Engineer: The target is the antibiotic biosynthesis monooxygenase from Exiguobacterium: MIQLIARIKAHPGQAEQLAHVIEGVILPSRAESGCLTYQAHRAKNDTHVFYFYEQWRDQKAFDDHVASAHYQTYRTDSANLVSDRSLTFLQDVSK

The starting antibody Fv is: VH: EVTLKESGPALVKPTQTLTLTCTFSGFDMSTKAVDVGWIRQPPGKALEWLANIDVADKKTYNPSLKNRLTISKDTSKNQVVLTMTNMDPVDTATYYCARDFYGIFTVWGQGTMVTVSS VL: DIQMTQSPSSLSASVGDRVTITCLASEDILDQLAWYQQKPGKAPKLLIYAADILQSGVPSRFSGSGSGTDYTLTISSLQPEDFATYYCQQYKSLPLTFGGGTKVEIK

Co-folded model of the target and the binder:
Amino acid sequence: MIQLIARIKAHPGQAEQLAHVIEGVILPSRAESGCLTYQAHRAKNDTHVFYFYEQWRDQKAFDDHVASAHYQTYRTDSANLVSDRSLTFLQDVSK
Amino acid sequence: EVTLKESGPALVKPTQTLTLTCTFSGFDMSTKAVDVGWIRQPPGKALEWLANIDVADKKTYNPSLKNRLTISKDTSKNQVVLTMTNMDPVDTATYYCARDFYGIFTVWGQGTMVTVSS
Amino acid sequence: DIQMTQSPSSLSASVGDRVTITCLASEDILDQLAWYQQKPGKAPKLLIYAADILQSGVPSRFSGSGSGTDYTLTISSLQPEDFATYYCQQYKSLPLTFGGGTKVEIK
């Protein structure tokens, strides 16, 4: 299982446009057969910061997501809205 | 499917400017998101990162070389171009382009050897 | 800049041996470490990222471990095709930096 959290920060004044672009990628990503979890949230203390929490069945499922049309559209539509992005792979604490 | 190929001169004289081209096959850069990096390797030595360019045309450079490097993207030609000024014999290396994913180089070109000599 | 120190610089081992390569970062890199395999005359190939996640198509005899500043690549049973030089690379901060490499020779 591939688990990750992505942190995406908008340029000043671009947070609402970025929120709209992010909204468009959620349902198509959840519809992928290899998607176990796909959630997007906005930081309460900074309206320009967004988090994706994702779980994918395996490496192939994650690779398919990154190659998907909806991910590619998200990347091109968000390109000029994002000032910073980072990715952290996760493991379960209870395992 | 997605492949990268470096092209450029095999021999460059000291002080000349090197121009390298990374050409993509297997997807259309004008409609697909891709981040690209350039890395070099002197003969028998370790890898050295040179520059990255992302889908937003954001450019990052190795600070030890930043005054000599320019990276650009031509999406209509499916190409990323690296220019390096004032070449010196110590810059003799194999030059690679690679797909970047958060600083991870996931797919590499075959590399092109550049020799700098008088 | 984050310096990456690999050890050993070279080693010789027999087919079937367990091989361990270490990579030391000059500061905490928060598991933002990749391992690459490079065969003579070929481009590097990604093996592992995030310290311990195997890239698709990489044999399960390869594994990564470590945290903080100390990281390890293990080949549980060395095969003839594993003759190569191995590089670690940090991607926690710019500039991106590589270790000096470890050459693995088959006896």
């Amino acid at each position: 299982m591939i688990q990750l959290i992505a942190r995406i920060k908008a340029h000043p004044g671009q947070a609402e446009q970025l929120a709209h672009v992010i909204e468009g990628v959620i349902l198509p990503s959840r519809a992928e057969s290899g998607c176990l979890t796909y959630q997007a949230h906005r930081a309460k203390n900074d309206t320009h910061v967004f988090y994706f929490y994702e779980q994918w069945r395996d490496q192939k499922a994650f690779d398919d997501h990154v190659a998907s049309a909806h991910y590619q559209t998200y990347r091109t539509d968000s390109a000029n809205l994002v000032s910073d992005r980072s990715l952290t792979f996760l493991q379960d604490v209870s395992k | 499917e997605v492949t990268l190929k470096e092209s450029g001169p095999a021999l460059v004289k000291p002080t000349q400017t090197l121009t390298l081209t990374c050409t993509f096959s297997g997807f259309d850069m004008s409609t697909k998101a891709v981040d690209v990096g350039w890395i070099r390797q002197p003969p028998g030595k370790a890898l050295e990162w040179l520059a990255n360019i992302d889908v937003a045309d954001k450019k990052t450079y190795n600070p030890s070389l930043k005054n000599r490097l320019t990276i650009s993207k031509d999406t209509s030609k499916n190409q990323v171009v690296l220019t390096m000024t004032n070449m010196d014999p110590v810059d003799t290396a194999t030059y690679y382009c690679a797909r970047d994913f958060y600083g991870i180089f996931t797919v590499w070109g075959q590399g092109t050897m550049v020799t700098v000599s008088s | 800049d984050i310096q990456m120190t690999q050890s050993p610089s070279s080693l010789s081992a027999s087919v079937g041996d367990r091989v361990t390569i270490t990579c030391l970062a000059s500061e905490d890199i928060l598991d933002q470490l990749a391992w690459y395999q490079q065969k003579p005359g070929k481009a590097p190939k990604l093996l592992i990222y995030a310290a311990d996640i195997l890239q698709s198509g990489v044999p399960s005899r390869f594994s990564g471990s470590g945290s903080g500043t100390d990281y390890t690549l293990t080949i549980s049973s060395l095969q003839p095709e594993d003759f190569a030089t191995y590089y670690c690379q940090q991607y926690k901060s710019l500039p991106l930096t590589f270790g000096g490499g470890t050459k693995v020779e088959i006896k």

Analyst: All structures and binding effects here are predictions, not measurements, and may be mistaken.

Engineer: With each chain numbered sequentially, what happens with heavy Y102->L in CDR-H3 and light Y49->H in the framework?

Analyst: Predicted binding is about the same, so the starting design remains the parent. Heavy Y102 lies along the target's strand at R85, S86 and L87 and hydrogen bonds to R85. Leucine gives up that bond and the S86 contact. Light H49 keeps the tyrosine's hydrogen bond to target Q59 and its contact with F89, though it stops packing against Q59. Together, the smaller side chains seem to preserve enough of the fit.

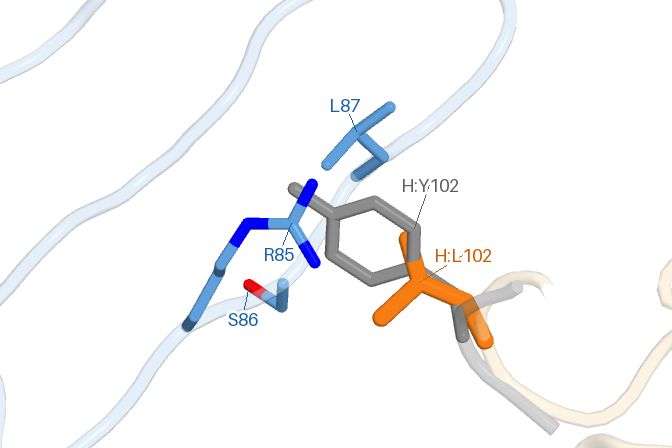
Heavy Y102->L, with the old side chain gray, the new one orange, and target R85, S86 and L87 blue. The close-ups each come from a single predicted structure, whose polar contacts are dashed; the text follows the consensus of the predictions, so the two can differ.

Engineer: What about heavy F101->Y, also in CDR-H3?

Analyst: That is expected to hurt. Heavy F101 rests against target F62 and L87, while the tyrosine variant has no reliably modelled placement. Both target residues are hydrophobic, so a plausible cost is burying the added hydroxyl without a good hydrogen-bond partner.

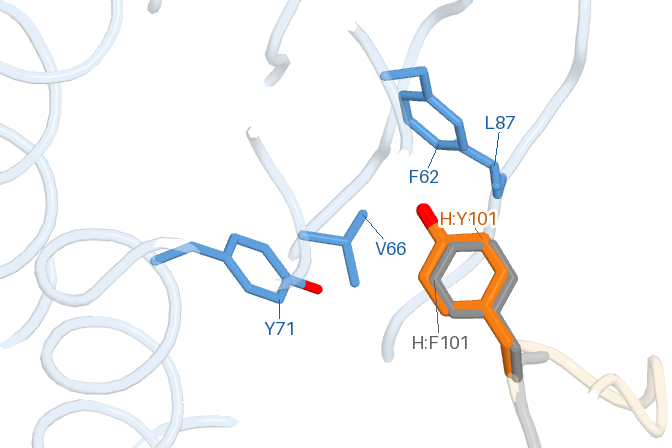
Heavy F101->Y with target F62, V66, Y71 and L87.

Engineer: How do light A50->M and S56->A fare together in CDR-L2?

Analyst: Predicted binding is much weaker. In the parent, light A50 sits against target F89 and light S56 hydrogen bonds to target D63. The variant's contacts are too uncertain to describe. Methionine may crowd F89, and alanine lacks the serine's hydroxyl, but either edit could be responsible.

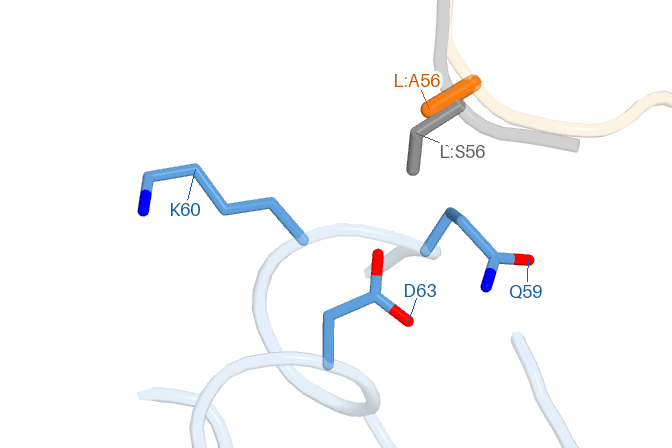
Light S56->A with target Q59, K60 and D63.

Engineer: And heavy T60->S in CDR-H2 with light Q32->K in CDR-L1?

Analyst: Predicted binding is essentially unchanged, and the parent stays. Neither threonine nor serine at heavy 60 makes a lasting contact with the target. Light Q32 makes none either, and the lysine only grazes target L87. These edits are probably too peripheral to matter much.

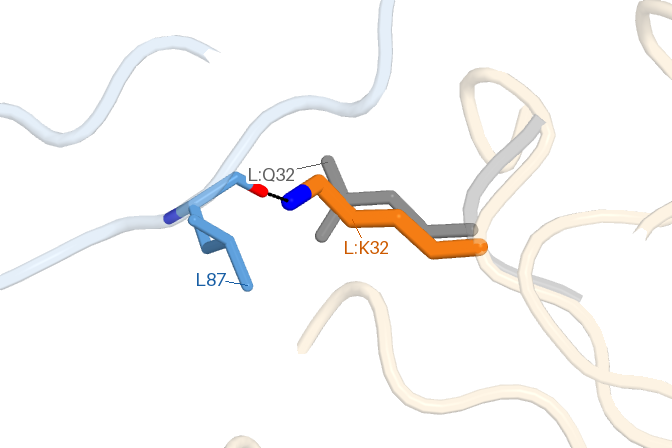
Light Q32->K with target L87.

Engineer: What does heavy K58->N do in CDR-H2?

Analyst: It is expected to hurt. The lysine just brushes target S83, and the shorter, neutral asparagine has no consistent contact. Losing so faint a touch doesn't really explain the result.

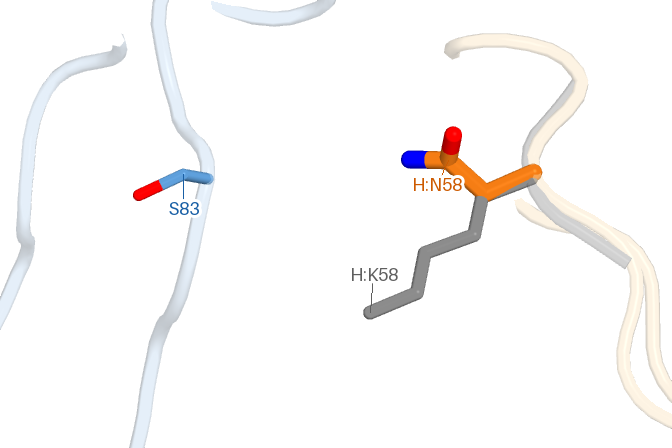
Heavy K58->N with target S83.

Engineer: Suppose heavy A33->V in CDR-H1 is paired with light I53->W in CDR-L2?

Analyst: The pair weakens predicted binding. Heavy A33 lies against target R75 and makes a backbone hydrogen bond to Q72, while light I53 meets target F89. No dependable bound arrangement emerges for the variant. Both replacements add bulk where the surfaces already meet, so crowding is plausible at either site.

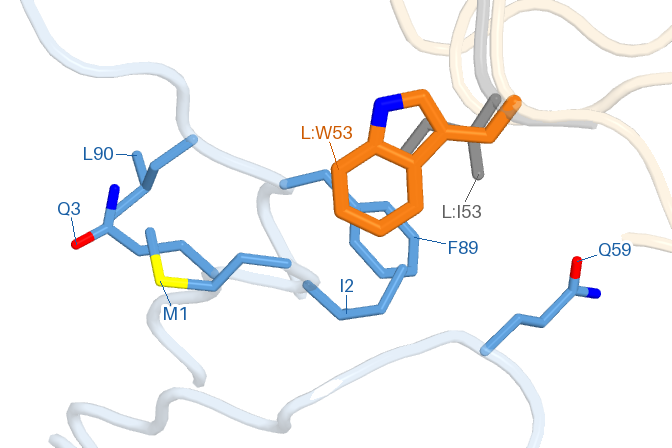
Light I53->W with nearby target residues, including I2, Q59 and F89.

Engineer: Back in CDR-H3, how does heavy F101->K compare with the parent?

Analyst: Its predicted binding is far weaker. The phenylalanine's packing against target F62 and L87 gives way to an uncertain placement of the antibody. Lysine removes the ring and brings a charge to a nonpolar patch. Taken with the tyrosine variant, this suggests that the patch tolerates polar groups poorly.

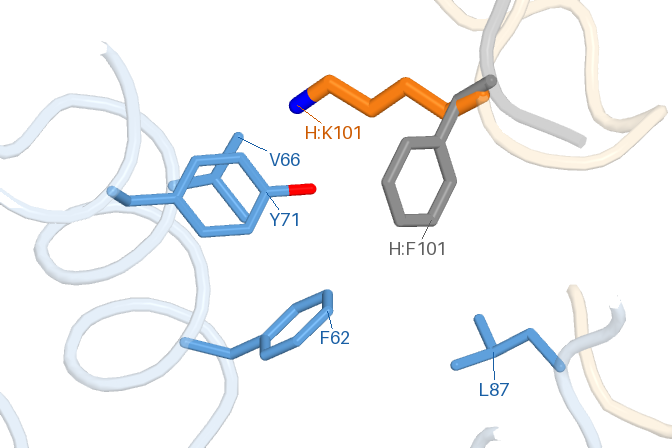
Heavy F101->K with target F62, V66, Y71 and L87.

Engineer: And next door, heavy Y102->A?

Analyst: That is expected to hurt badly. The tyrosine covers target R85, S86 and L87, whereas the alanine variant cannot be positioned with confidence. Leucine is tolerated here alongside light Y49->H and also lacks the hydroxyl, so lost packing surface is a likelier cause than the lost hydrogen bond.

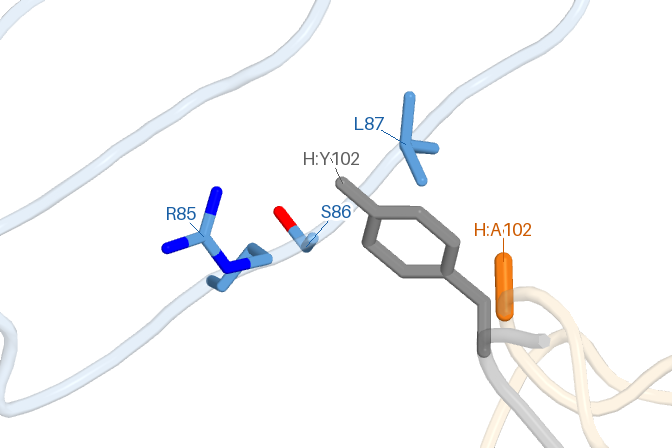
Heavy Y102->A with target R85, S86 and L87.

Engineer: What comes of heavy D35->N in CDR-H1 plus heavy A56->L in CDR-H2?

Analyst: Binding is predicted to be much weaker. Heavy D35 forms a salt bridge with target R75, and heavy A56 sits against A79 on a target helix. How the variant would sit is unclear. Asparagine removes the charge that complements the arginine, and leucine may be too large beside A79. Their separate effects are unknown.

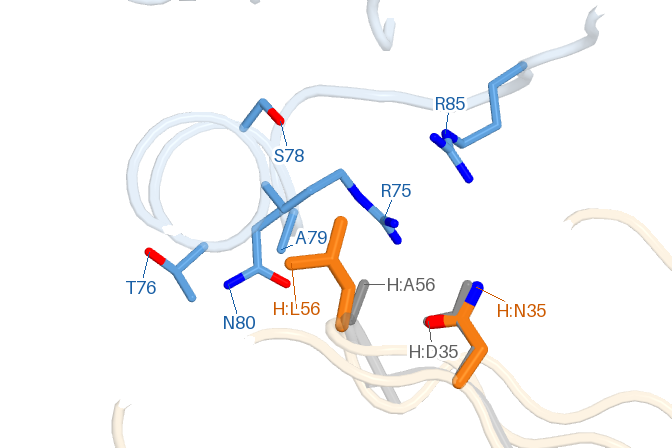
Heavy D35->N and A56->L laid onto the parent's pose, with target residues including R75, A79 and N80.

Engineer: What about heavy Y102->F in CDR-H3?

Analyst: Predicted binding is stronger, and this variant becomes the parent. Phenylalanine loses the hydrogen bond to target R85 but still spans R85, S86 and L87. The ring appears to be the useful part. The hydroxyl's bond may not repay the cost of taking that group out of water.

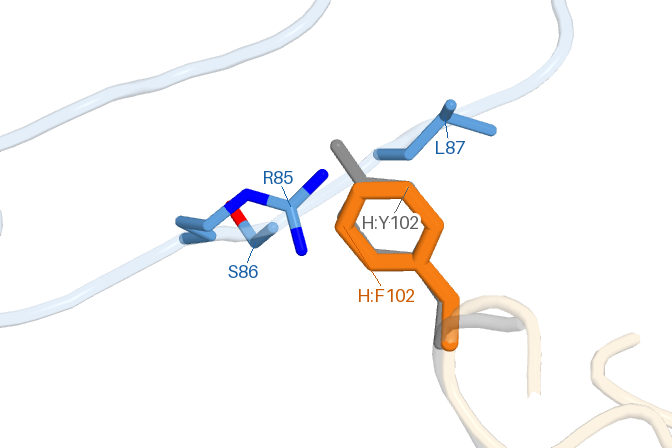
Heavy Y102->F with target R85, S86 and L87.

Engineer: On that parent, what follows from heavy A33->L in CDR-H1 and light S56->D in CDR-L2?

Analyst: They are expected to hurt a great deal. Heavy L33 touches target Q72 and T76 but loses the alanine's backbone hydrogen bond to Q72 and its packing against R75. Heavy V55 also loses contact with target A79, which suggests that the leucine shifts the fit along the helix. Meanwhile, light D56 replaces a hydrogen bond to target D63 with a nearby negative charge, probably a repulsive one. Both edits may contribute.

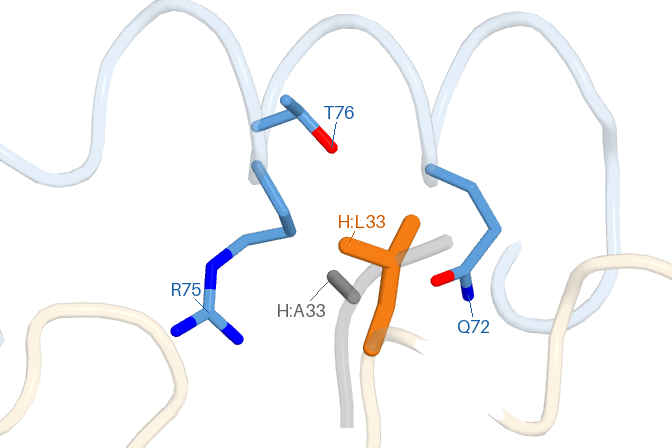
Heavy A33->L with target Q72, R75 and T76.

Engineer: How does the framework edit light Y49->E turn out?

Analyst: It gives weaker predicted binding. In this parent, light Y49 leans against target F89. Glutamate keeps that contact and adds a hydrogen bond to target Q59, so the contacts alone don't account for the drop. A carboxylate may be a poorer neighbor for F89 than a ring, which would fit the tolerance of histidine earlier.

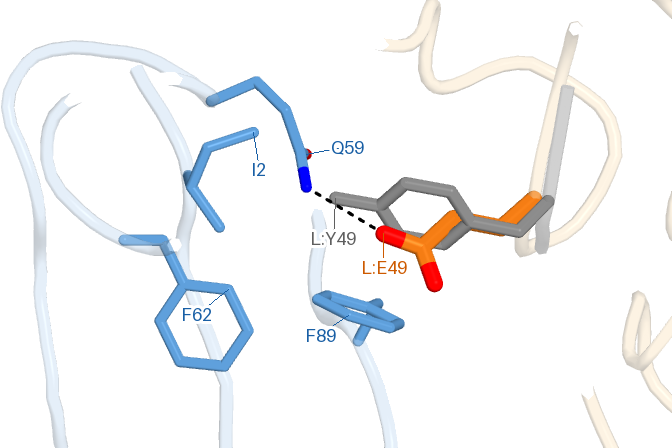
Light Y49->E with target I2, Q59, F62 and F89.

Engineer: What if heavy K32->N in CDR-H1 is combined with light Q32->K in CDR-L1?

Analyst: The combination is expected to help, and both edits pass into the parent. Heavy K32 only skims target Q72 and T76, whereas the shorter, uncharged asparagine settles against Q72. Light 32 has no stable target contact before or after. The contacts point toward the heavy edit, as does the earlier neutral variant containing light Q32->K, but neither edit is seen alone.

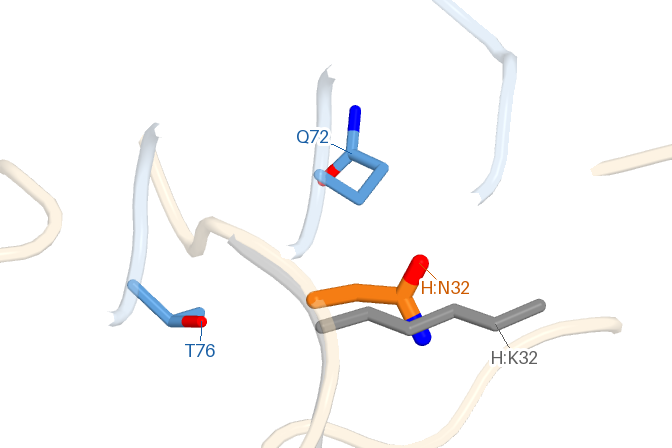
Heavy K32->N with target Q72 and T76.

Engineer: And light L54->I with light Q55->R, in CDR-L2?

Analyst: Predicted binding is stronger, making this the new parent. Light Q55 hardly reaches target D63, but the longer, positive arginine forms a salt bridge with it. Light 54 stays in marginal contact with target Q59. The unedited light S56 also gains a backbone hydrogen bond to target Q59 and packing against K60. Charge pairing is a plausible reason for the gain, though the isoleucine could help seat the loop.

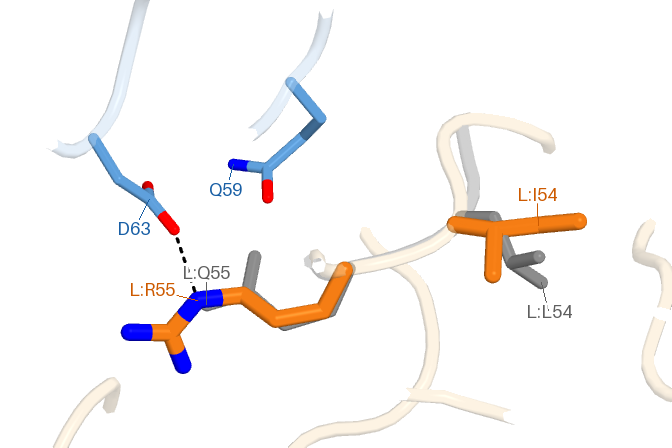
Light L54->I and Q55->R with target Q59 and D63.

Engineer: What is the effect of heavy F102->W in CDR-H3 with light K32->F in CDR-L1?

Analyst: Predicted binding becomes far weaker. Tryptophan meets target R85, S86 and L87 as phenylalanine does. Light F32 grazes target L87, like the lysine, and also T88. The losses lie elsewhere: heavy V55 leaves target T76, light R55 loses its salt bridge to target D63, and light S56 loses its backbone bond to target Q59. One or both larger rings may tilt the antibody away from those contacts.

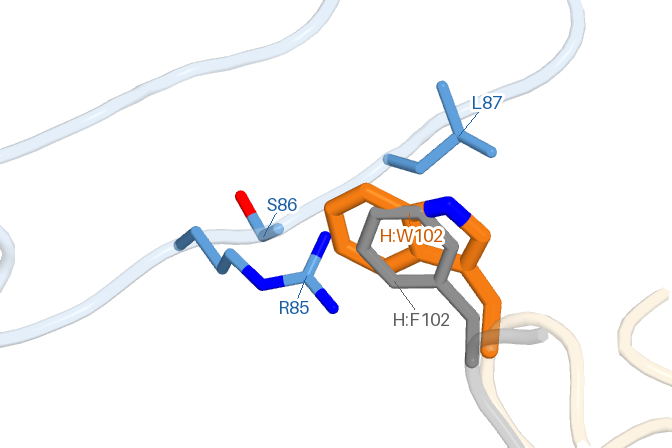
Heavy F102->W with target R85, S86 and L87.

Engineer: How about heavy V55->E in CDR-H2?

Analyst: It is expected to hurt, so the parent keeps its valine. Valine nestles against target R75, T76 and A79. Glutamate forms salt bridges with target R75 and R85 but retains only the A79 packing. The new charge pairs apparently fail to offset the lost nonpolar fit and the cost of stripping water from a carboxylate.

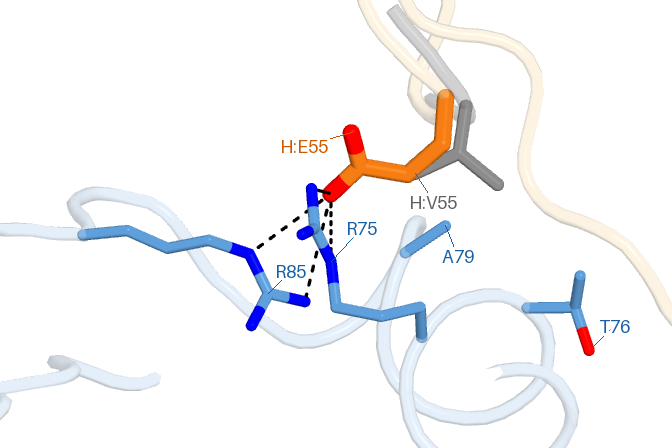
Heavy V55->E with target R75, T76, A79 and R85.

Engineer: Which design comes out best overall?

Analyst: The one carrying heavy K32->N and Y102->F with light Q32->K, L54->I and Q55->R. Its predicted binding is much stronger than the starting design's, and its interface is modelled with confidence. Its sequence is: VH: EVTLKESGPALVKPTQTLTLTCTFSGFDMSTNAVDVGWIRQPPGKALEWLANIDVADKKTYNPSLKNRLTISKDTSKNQVVLTMTNMDPVDTATYYCARDFFGIFTVWGQGTMVTVSS VL: DIQMTQSPSSLSASVGDRVTITCLASEDILDKLAWYQQKPGKAPKLLIYAADIIRSGVPSRFSGSGSGTDYTLTISSLQPEDFATYYCQQYKSLPLTFGGGTKVEIK

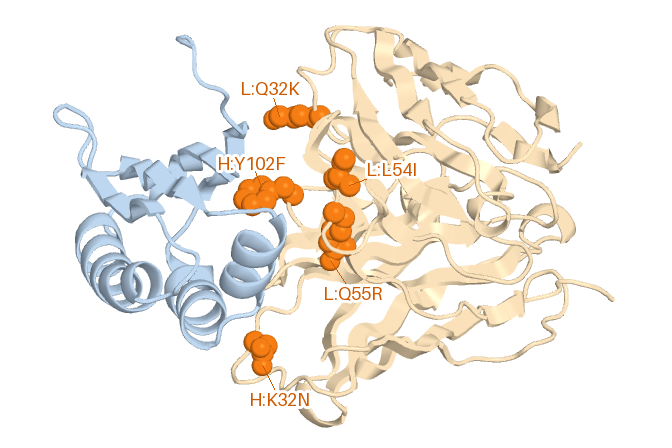
The whole final complex, with the target pale blue, the binder pale orange, and side chains that differ from the start as orange spheres.

Engineer: So what does this target want from a binder?

Analyst: The predictions favor phenylalanines in CDR-H3: heavy F101 against target F62, V66 and L87, and heavy F102 along the strand from R85 to L87. Around target F89, they favor a ring at light 49, with the nonpolar light A50 and I53 alongside.

On the helices, the favored design pairs heavy D35 with target R75 and light R55 with target D63, while light S56 meets target Q59 and K60. Compact side chains at heavy N32, A33, V55 and A56 follow the target surface from Q72 to A79.

The predictions argue against polar groups at heavy 101, alanine at heavy 102, asparagine at heavy 58, and glutamate at heavy 55 or light 49, even when it adds polar contacts. Less certainly, because the edits come in pairs, they disfavor extra bulk at heavy 33 and 56 or light 50 and 53, tryptophan at heavy 102, neutralizing heavy D35, and an acid beside target D63. Overall, they favor close nonpolar packing, with complementary charges where those leave the packing intact.